Shaping a minibinder against a phage XkdN-like protein

A methionine sits on a helix near the middle of this site, on a phage XkdN-like protein from Bacillota. Around it, oily side chains alternate with charged ones, many of them acidic. The binder is a helical protein of 74 residues.

Target sequence: MAKQATLADIIAKRKQGKMDKLQVKSYYSETLDMGIEIRKIPLGQYMDIVENLEEENSINGMNKLIYECCPLFREDAKEAMEVYEVAEPTDLPSAVLEDQLNEMKDIVEIINSFYGIDKIDSEIKN

Starting binder: MKFLKRLRKKLKNFSKDEILDFIEFFFFLLSLAIYLKLRKAREAGEDTSEIKEKVKEKFREFREEKEEILEELD

Here is the predicted structure of the unmutated complex.
């Protein structure tokens, strides 16, 4: 069941709409003590990555989303792979972020917001 | 499926609210993945009956695991 709107909800929704038009957002990572640029990828690419998510590969799917949307992990990926000792470039986000799942989740939620897909309404969990 | 129990181990130092947020987060992502698979099959004219049955089973298992985790946190 949908929540009833308040004036504060309406104002927050309007502010969020303006930010989503930019197709670029930033996330401050406490692990790295720096901002990570997050860019919107084409909708088809996003859907291909999400479509292949299953329970056993869901963390890898998060890694792939973060890798494709965050230039930080794609730039100089070969060098970073050597430093962080990973076999695939799509393993860099979890390695660089030191397996901080809370940060990876936060970044994926920002990615989802580019497509109007935010945190699940708590009522859906039933 | 024991996905949420394996996830719970990775989240052992998280608060109850944070654990619940992760459960809802993964439920949303997996549900979206299923929706996209169903949509793609439908657009291709394929029979979706097996996918729908697997979906019902996965949601039942997910809800059962969620209830078990909530019981542990209480």
């Amino acid at each position: 069941m949908a929540k009833q709107a308040t004036l504060a909800d309406i104002i927050a929704k309007r502010k969020q709409g303006k930010m989503d038009k930019l197709q670029v957002k930033s996330y401050y990572s406490e692990t790295l003590d720096m901002g990570i640029e997050i860019r919107k990828i084409p909708l088809g690419q996003y859907m291909d990555i999400v479509e292949n998510l299953e329970e056993e590969n869901s963390i890898n799917g998060m890694n792939k989303l973060i890798y494709e949307c965050c230039p930080l992990f794609r730039e100089d990926a070969k060098e970073a792979m050597e430093v962080y000792e990973v076999a695939e470039p799509t393993d860099l986000p979890s390695a660089v972020l030191e397996d901080q799942l809370n940060e990876m989740k936060d970044i994926v939620e920002i990615i989802n917001s580019f497509y109007g897909i935010d945190k699940i309404d708590s009522e859906i969990k039933n | 499926m024991k996905f949420l129990k394996r996830l719970r181990k990775k989240l052992k130092n998280f608060s109850k609210d944070e654990i619940l947020d992760f459960i809802e987060f993964f439920f949303f992502l997996l549900s979206l993945a299923i929706y996209l698979k169903l949509r793609k099959a439908r657009e291709a004219g394929e029979d979706t009956s097996e996918i729908k049955e697997k979906v019902k089973e996965k949601f039942r298992e997910f809800r059962e695991e969620k209830e078990e985790i909530l019981e542990e946190l209480d």

None of these binders has been made or tested, and every structure and binding effect is a computed prediction. Each round applies its swaps to the current lead, which at first is the starting binder.

1. Is a binder with F14→L, E24→Q, L30→R and A33→F predicted to bind better or worse than the current lead? Worse, so the swaps are dropped. L30 lies against the target's L53, E54 and E55, whereas arginine only grazes that stretch. F33 reaches the target's M47 but leaves L53, and L14 loses the target's N102. The binder also shifts, perhaps because a ring needs more room than alanine.

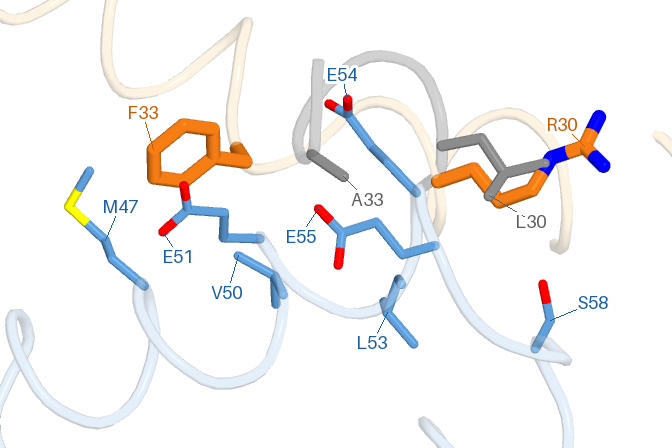
A33→F and L30→R beside the target's M47, V50, E51 and L53, with old side chains gray, new ones orange and target residues blue. Throughout, dashed lines are the polar contacts of just the one model drawn; the text counts only contacts that most of the models share.

2. Do D21→S, E24→D, F25→I and F27→Y leave the target more firmly held in the model? No, much less firmly, and no reliable pose emerges. In the current lead, F25 on the second helix spreads across the target's M62, K105, V108 and E109, while the other swapped residues touch little or nothing. Losing that broad ring is the likeliest cause, though it is not tested alone.

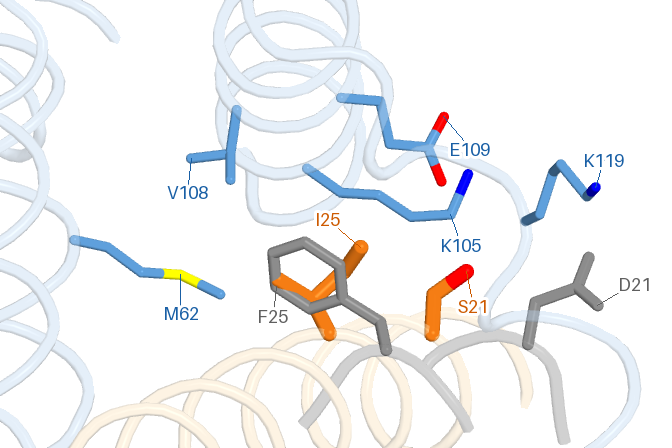
F25→I and D21→S near the target's M62, K105, V108, E109 and K119.

3. Is predicted binding preserved, improved or reduced after E24→R, F25→R, L32→F and A33→E? Greatly reduced, with no dependable placement of the binder. Arginine brings charge to F25's contact with the target's M62 and V108, and glutamate at 33 would face the target's E51, a like charge. A ring at 32 might also crowd the target's V50. Any of these could contribute.

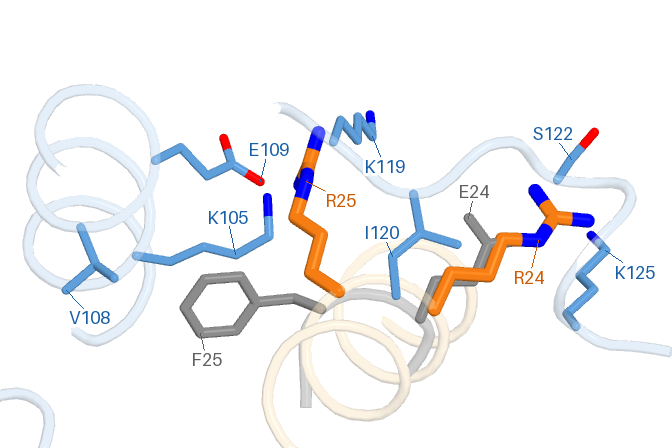
F25→R and E24→R, with the variant laid onto the earlier pose, near the target's K105, V108, E109 and S122.

4. Would K10→M and L36→I be expected to raise or lower binding? Raise it, and this variant becomes the current lead. On the first helix, M10 keeps lysine's contact with the target's L101, though not with I59, and removes a charge from an oily spot. I36 holds the target's M47 and V50, as leucine does, and adds E51. Either may give a better fit.

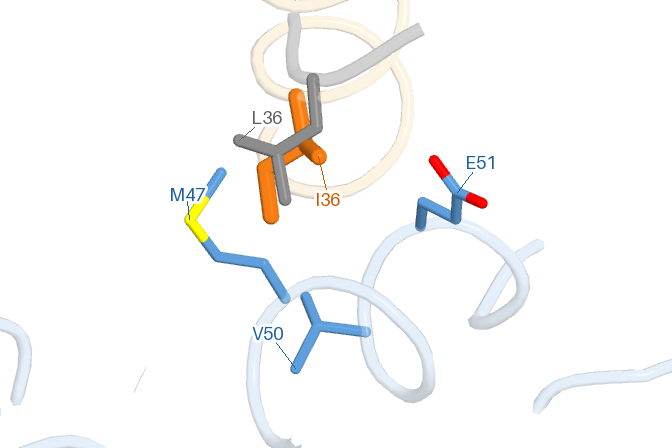
L36→I beside the target's M47, V50 and E51.

5. With F28→E, K40→R, K54→R and K58→L, is computed binding increased, decreased or unchanged? Increased, and all four swaps are carried forward. R40 keeps lysine's salt bridges to the target's D48 and E51, and its larger side chain also rests against M47 and I124, a plausible source of the gain. There are losses too: E28 gives up the target's I117, and the binder's L58 gives up salt bridges to the target's E54 and E55. The binder's R54 only brushes the surface.

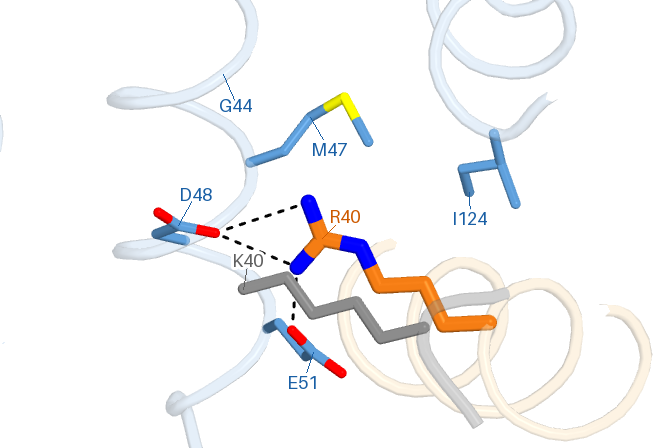
K40→R among the target's G44, M47, D48, E51 and I124.

6. Should a variant with F3→N and F22→R bind worse than the current lead? Yes, far worse by prediction, and its position on the target is uncertain. F3, in the opening loop, leans on the target's E55, while F22 covers L101, N102 and K105. Both swaps trade a nonpolar ring for a polar group, and arginine might also be repelled by the target's K105.

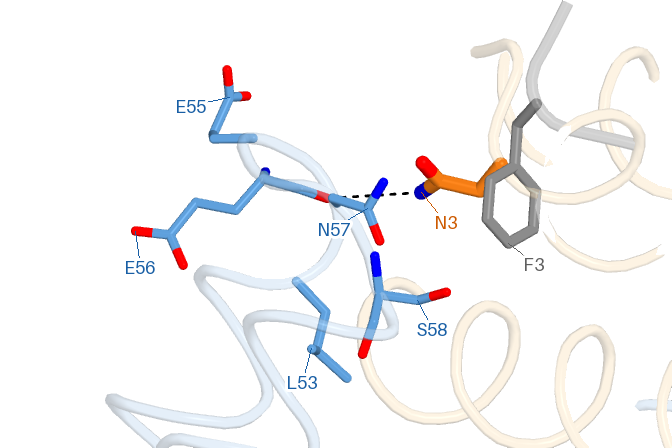
F3→N near the target's L53, E55, E56, N57 and S58.

7. Do E18→D and L29→N make for better or worse predicted binding? Much worse, and the model cannot settle on a complex. The binder's E18 has no lasting target contact here, but L29 meets the target's L53. Asparagine puts a polar amide into that leucine pairing, which makes it the stronger suspect.

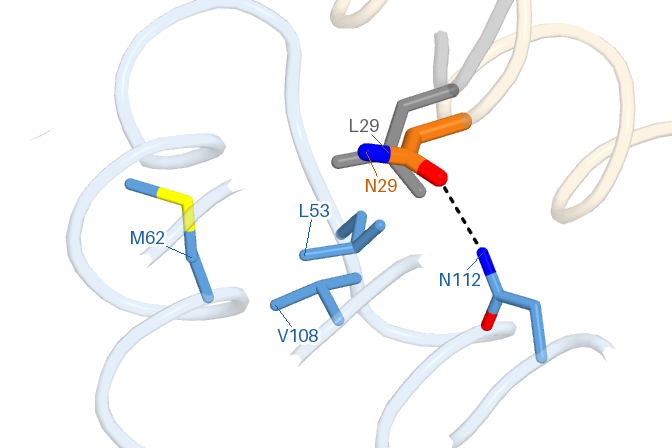
L29→N near the target's L53, M62, V108 and N112.

8. Is the modelled grip any firmer with F3→M, F14→Y, I36→F and E43→S? No, it is far weaker. M3 and Y14 keep the old contacts, and F36 even adds the target's Y46. However, S43 loses the target's I124, K125 and N126, and the binder's R6 loses its salt bridge to the target's E56. The binder's E28 also ends up near the target's D121, a like charge. These changes may outweigh the extra contact.

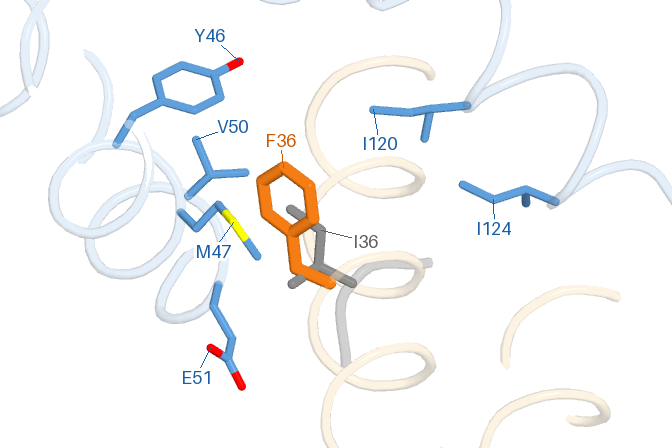
I36→F among the target's Y46, M47, V50, E51, I120 and I124.

9. Do Y35→R, I36→E, K37→R and E43→M preserve, improve or reduce expected binding? They reduce it sharply, leaving no trustworthy pose. Y35 rests on the target's I117 and hydrogen-bonds to D121, an arrangement arginine may not reproduce. Glutamate at 36 probably suits its place poorly, since it faces the target's oily M47 and V50 and acidic E51. K37→R at least keeps the charge that pairs with the target's E54.

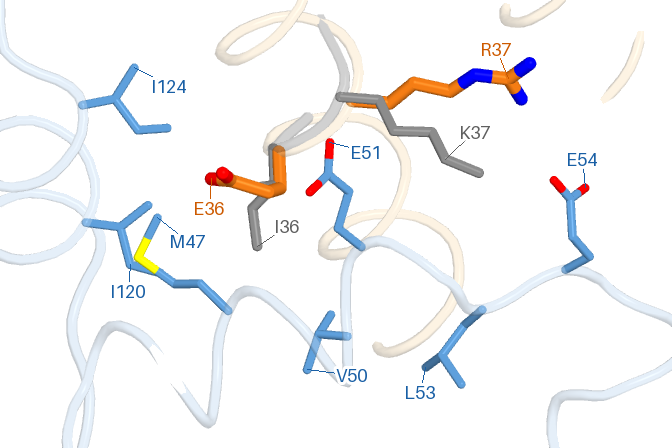
I36→E and K37→R, with the variant laid onto the earlier pose, near the target's M47, V50, E51 and E54.

10. Are L29→N and A33→G likely to raise or lower binding? Lower it, and by a lot, the prediction says. N29 finds a hydrogen bond to the target's N112 but leaves L53. Glycine, which tends to loosen helices, only skims the target's V50, where alanine sits snugly. Both variants carrying N29 fare badly, suggesting that a polar bond is a poor substitute for leucine here.

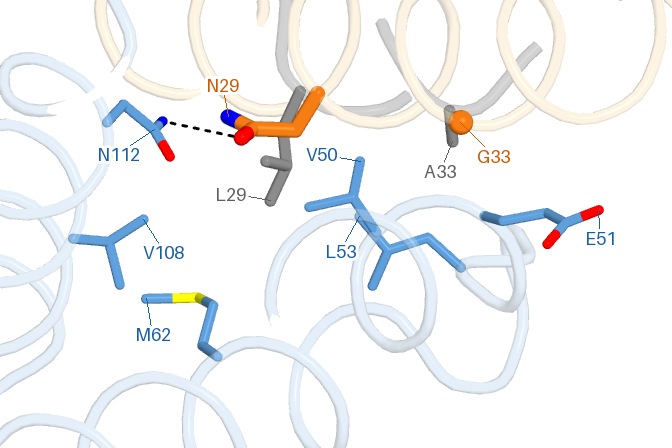
L29→N and A33→G near the target's V50, E51, L53 and N112.

11. Do F26→L and Y35→E increase or decrease computed binding, or leave it unchanged? They decrease it. F26 covers the target's S58, I59 and M62, a patch that the smaller leucine hardly reaches. E35 touches the target's I124 but loses I117 and replaces a hydrogen bond to D121 with a nearby like charge. The binder's R39 loses its salt bridge to that aspartate too, so both swaps plausibly cost something.

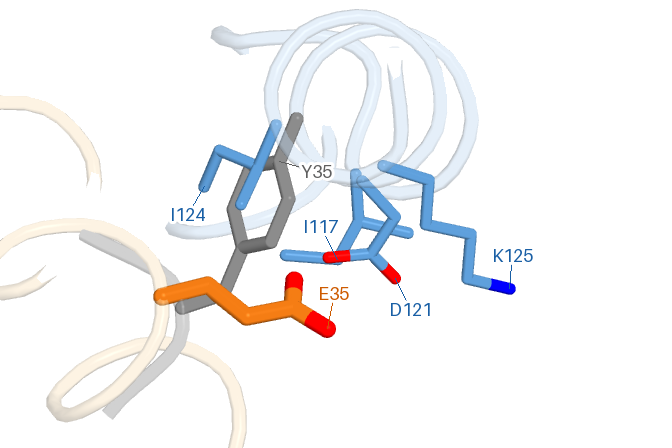
Y35→E beside the target's I117, D121, I124 and K125.

12. Is a variant with F25→Y and L32→A expected to fall behind the current lead? Yes, far behind, with no convincing bound arrangement. Tyrosine keeps the ring at 25 but adds a hydroxyl, which may be hard to accommodate near the target's M62 and V108. Alanine is probably too short to replace L32 against the target's Y46 and V50. The two effects cannot be separated.

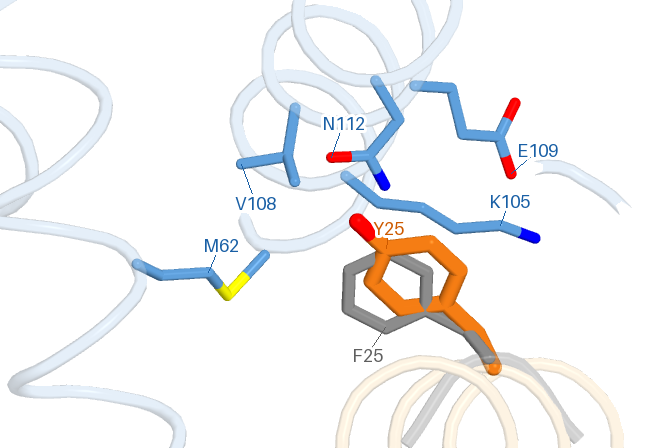
F25→Y near the target's M62, K105, V108, E109 and N112.

13. With F3→L and I19→V, does the binder do better or worse in the prediction? Far worse. L3 still touches the target's E55, and position 19 has no steady target contact before or after. Elsewhere, the binder's R6 loses the target's E56, and E43 loses the target's N126. These small changes do not explain so large a drop.

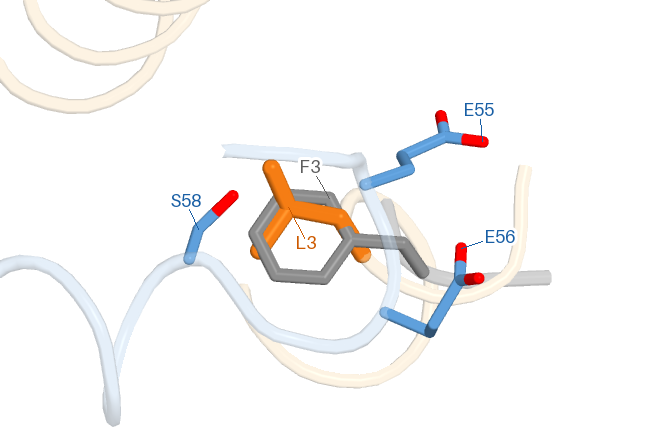
F3→L near the target's E55, E56 and S58.

14. Would L32→I and R54→A hold the target more firmly? No, much less firmly, according to the model. I32 keeps the target's V50 but loses Y46, and alanine ends the light contact made by the binder's R54. The hydrogen bond from Y35 to the target's D121 also disappears. Isoleucine branches nearer the backbone than leucine and may seat differently, but the contacts account for the drop only in part.

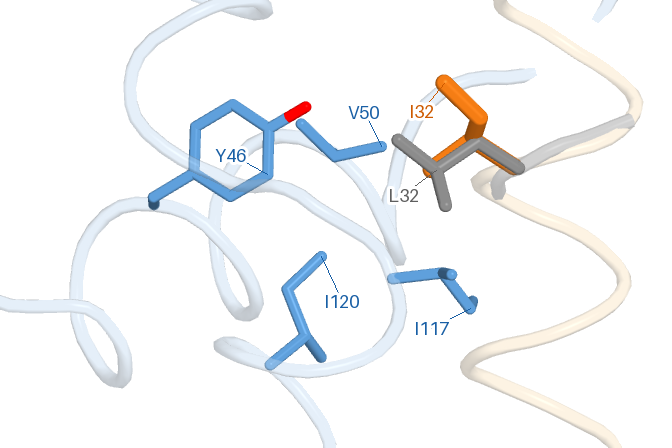
L32→I among the target's Y46, V50, I117 and I120.

15. After N13→K and F14→N, is predicted binding preserved, improved or reduced? Improved, and this becomes the current lead. At the end of the first helix, K13 forms a salt bridge with the target's D99 and a backbone hydrogen bond to Q100, where asparagine has no steady contact. N14 trades the ring's contact with the target's N102 for hydrogen bonds to the backbone of D99 and L101. The binder shifts, bringing K2 and F3 against the target's E54. The pair seems to suit this acidic loop and its exposed backbone.

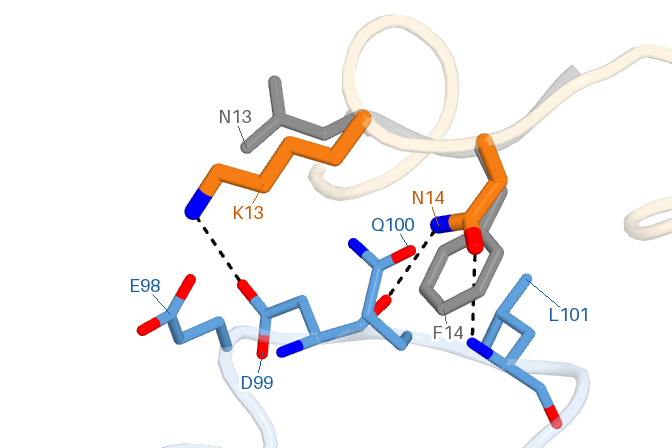
F14→N and N13→K, with the old binder laid onto the new pose, beside the target's E98, D99, Q100 and L101.

16. Would F25→I, F26→R, K37→F and E43→R be expected to raise or lower binding? Lower it steeply, and the pose becomes unreliable. The swaps remove F25's ring from the target's M62 and V108, and F26's from L53 and S58. Phenylalanine cannot keep K37's salt bridge to the target's E54, and R43 would bring positive charge toward the target's K125. Several losses probably combine.

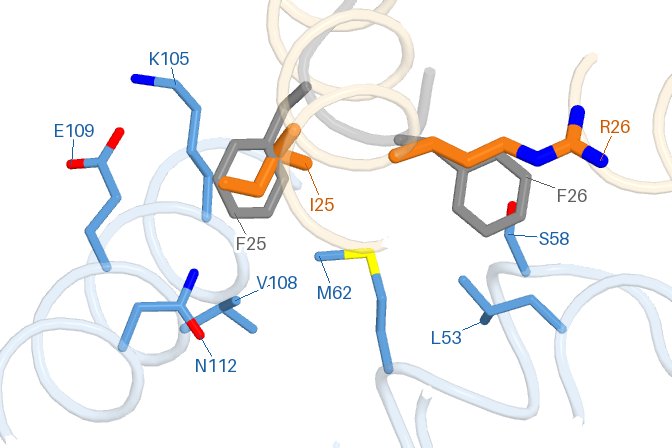
F25→I and F26→R near the target's L53, S58, M62, K105 and V108.

17. Under F3→Y, M10→L, E43→A and R54→K, is computed binding increased, decreased or unchanged? About unchanged, so the current lead stays. Y3 keeps phenylalanine's contacts and adds a hydrogen bond to the backbone of the target's E54. L10 meets the target's I59 and D99 just as methionine does. A43 loses most of its contact, and the binder's K54 lacks arginine's salt bridges to the target's E54 and E55. These changes may be minor, or may cancel.

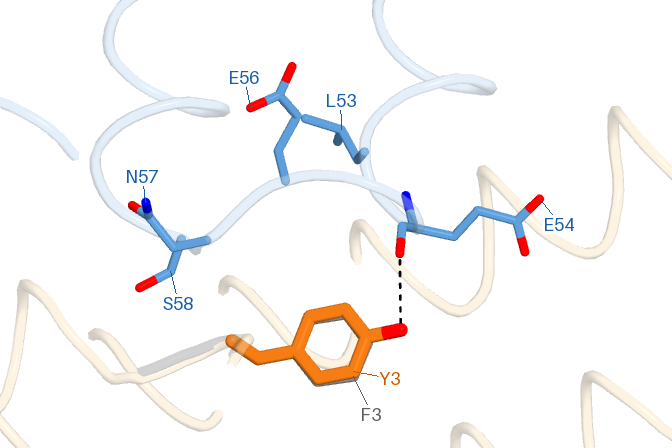
F3→Y near the target's L53, E54, E56, N57 and S58.

18. Should L7→Y, N14→D, F22→L and L58→Y weaken predicted binding? Yes, severely. F22 spans the target's S58, I59, M62 and L101, whereas leucine reaches only L101. D14 loses asparagine's backbone hydrogen bonds, probably because aspartate has no amide to donate them. Y7 gains hydrogen bonds around the target's N57 to I59, and Y58 keeps its contact with the target's E54, but these apparently do not compensate.

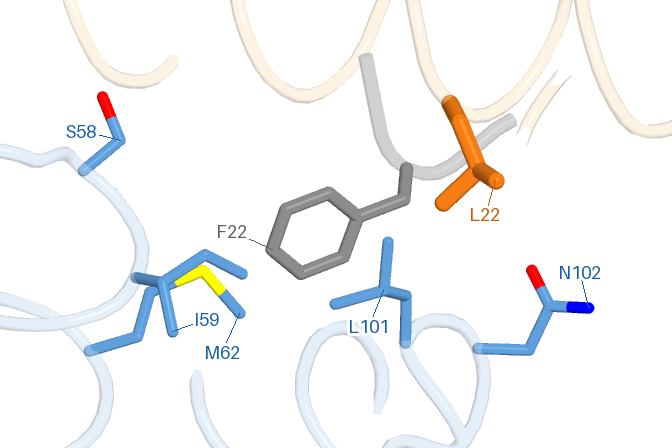
F22→L beside the target's S58, I59, M62, L101 and N102.

The best design overall comes from round 15 and carries K10→M, N13→K, F14→N, F28→E, L36→I, K40→R, K54→R and K58→L. It is predicted to bind far better than the starting binder, and its interface is modelled with confidence.

Final binder: MKFLKRLRKMLKKNSKDEILDFIEFFFELLSLAIYIKLRRAREAGEDTSEIKERVKELFREFREEKEEILEELD

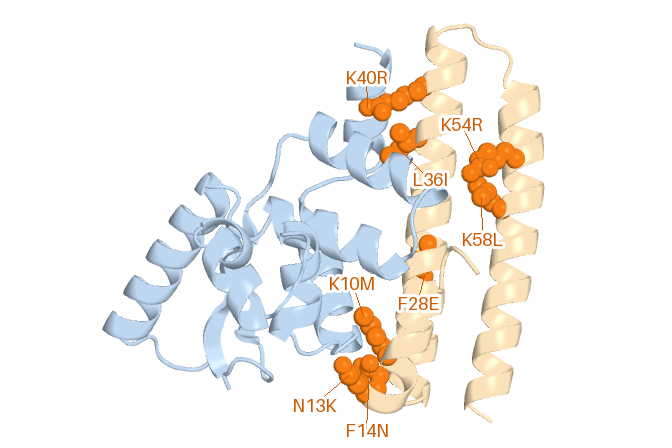
The whole final complex, with the target pale blue, the binder pale orange and side chains that differ from the start as orange spheres.

What does this target want? Because swaps always come in groups, preferences at single positions remain inferences. The predictions favor a nonpolar core on the binder's second helix, with phenylalanines at 22, 25 and 26 covering the target's L53, M62, L101 and V108. They also favor leucines at 29 and 32, a small alanine at 33, and isoleucine at 36 against the target's M47 and V50.

Around that core, they favor matched polar partners: K13 and N14 for the target's D99 loop, Y35 for its D121, K37 for its E54, and R40 for its D48 and E51. An aromatic ring at 3 and methionine or leucine at 10 both appear acceptable.

The predictions argue against shrinking the core rings, putting polar or charged groups in the core, and placing acids opposite the target's E51, D99 or D121. Even mild swaps such as F25→Y and L32→I appear in variants with large predicted losses, so shape seems to matter as much as chemical class.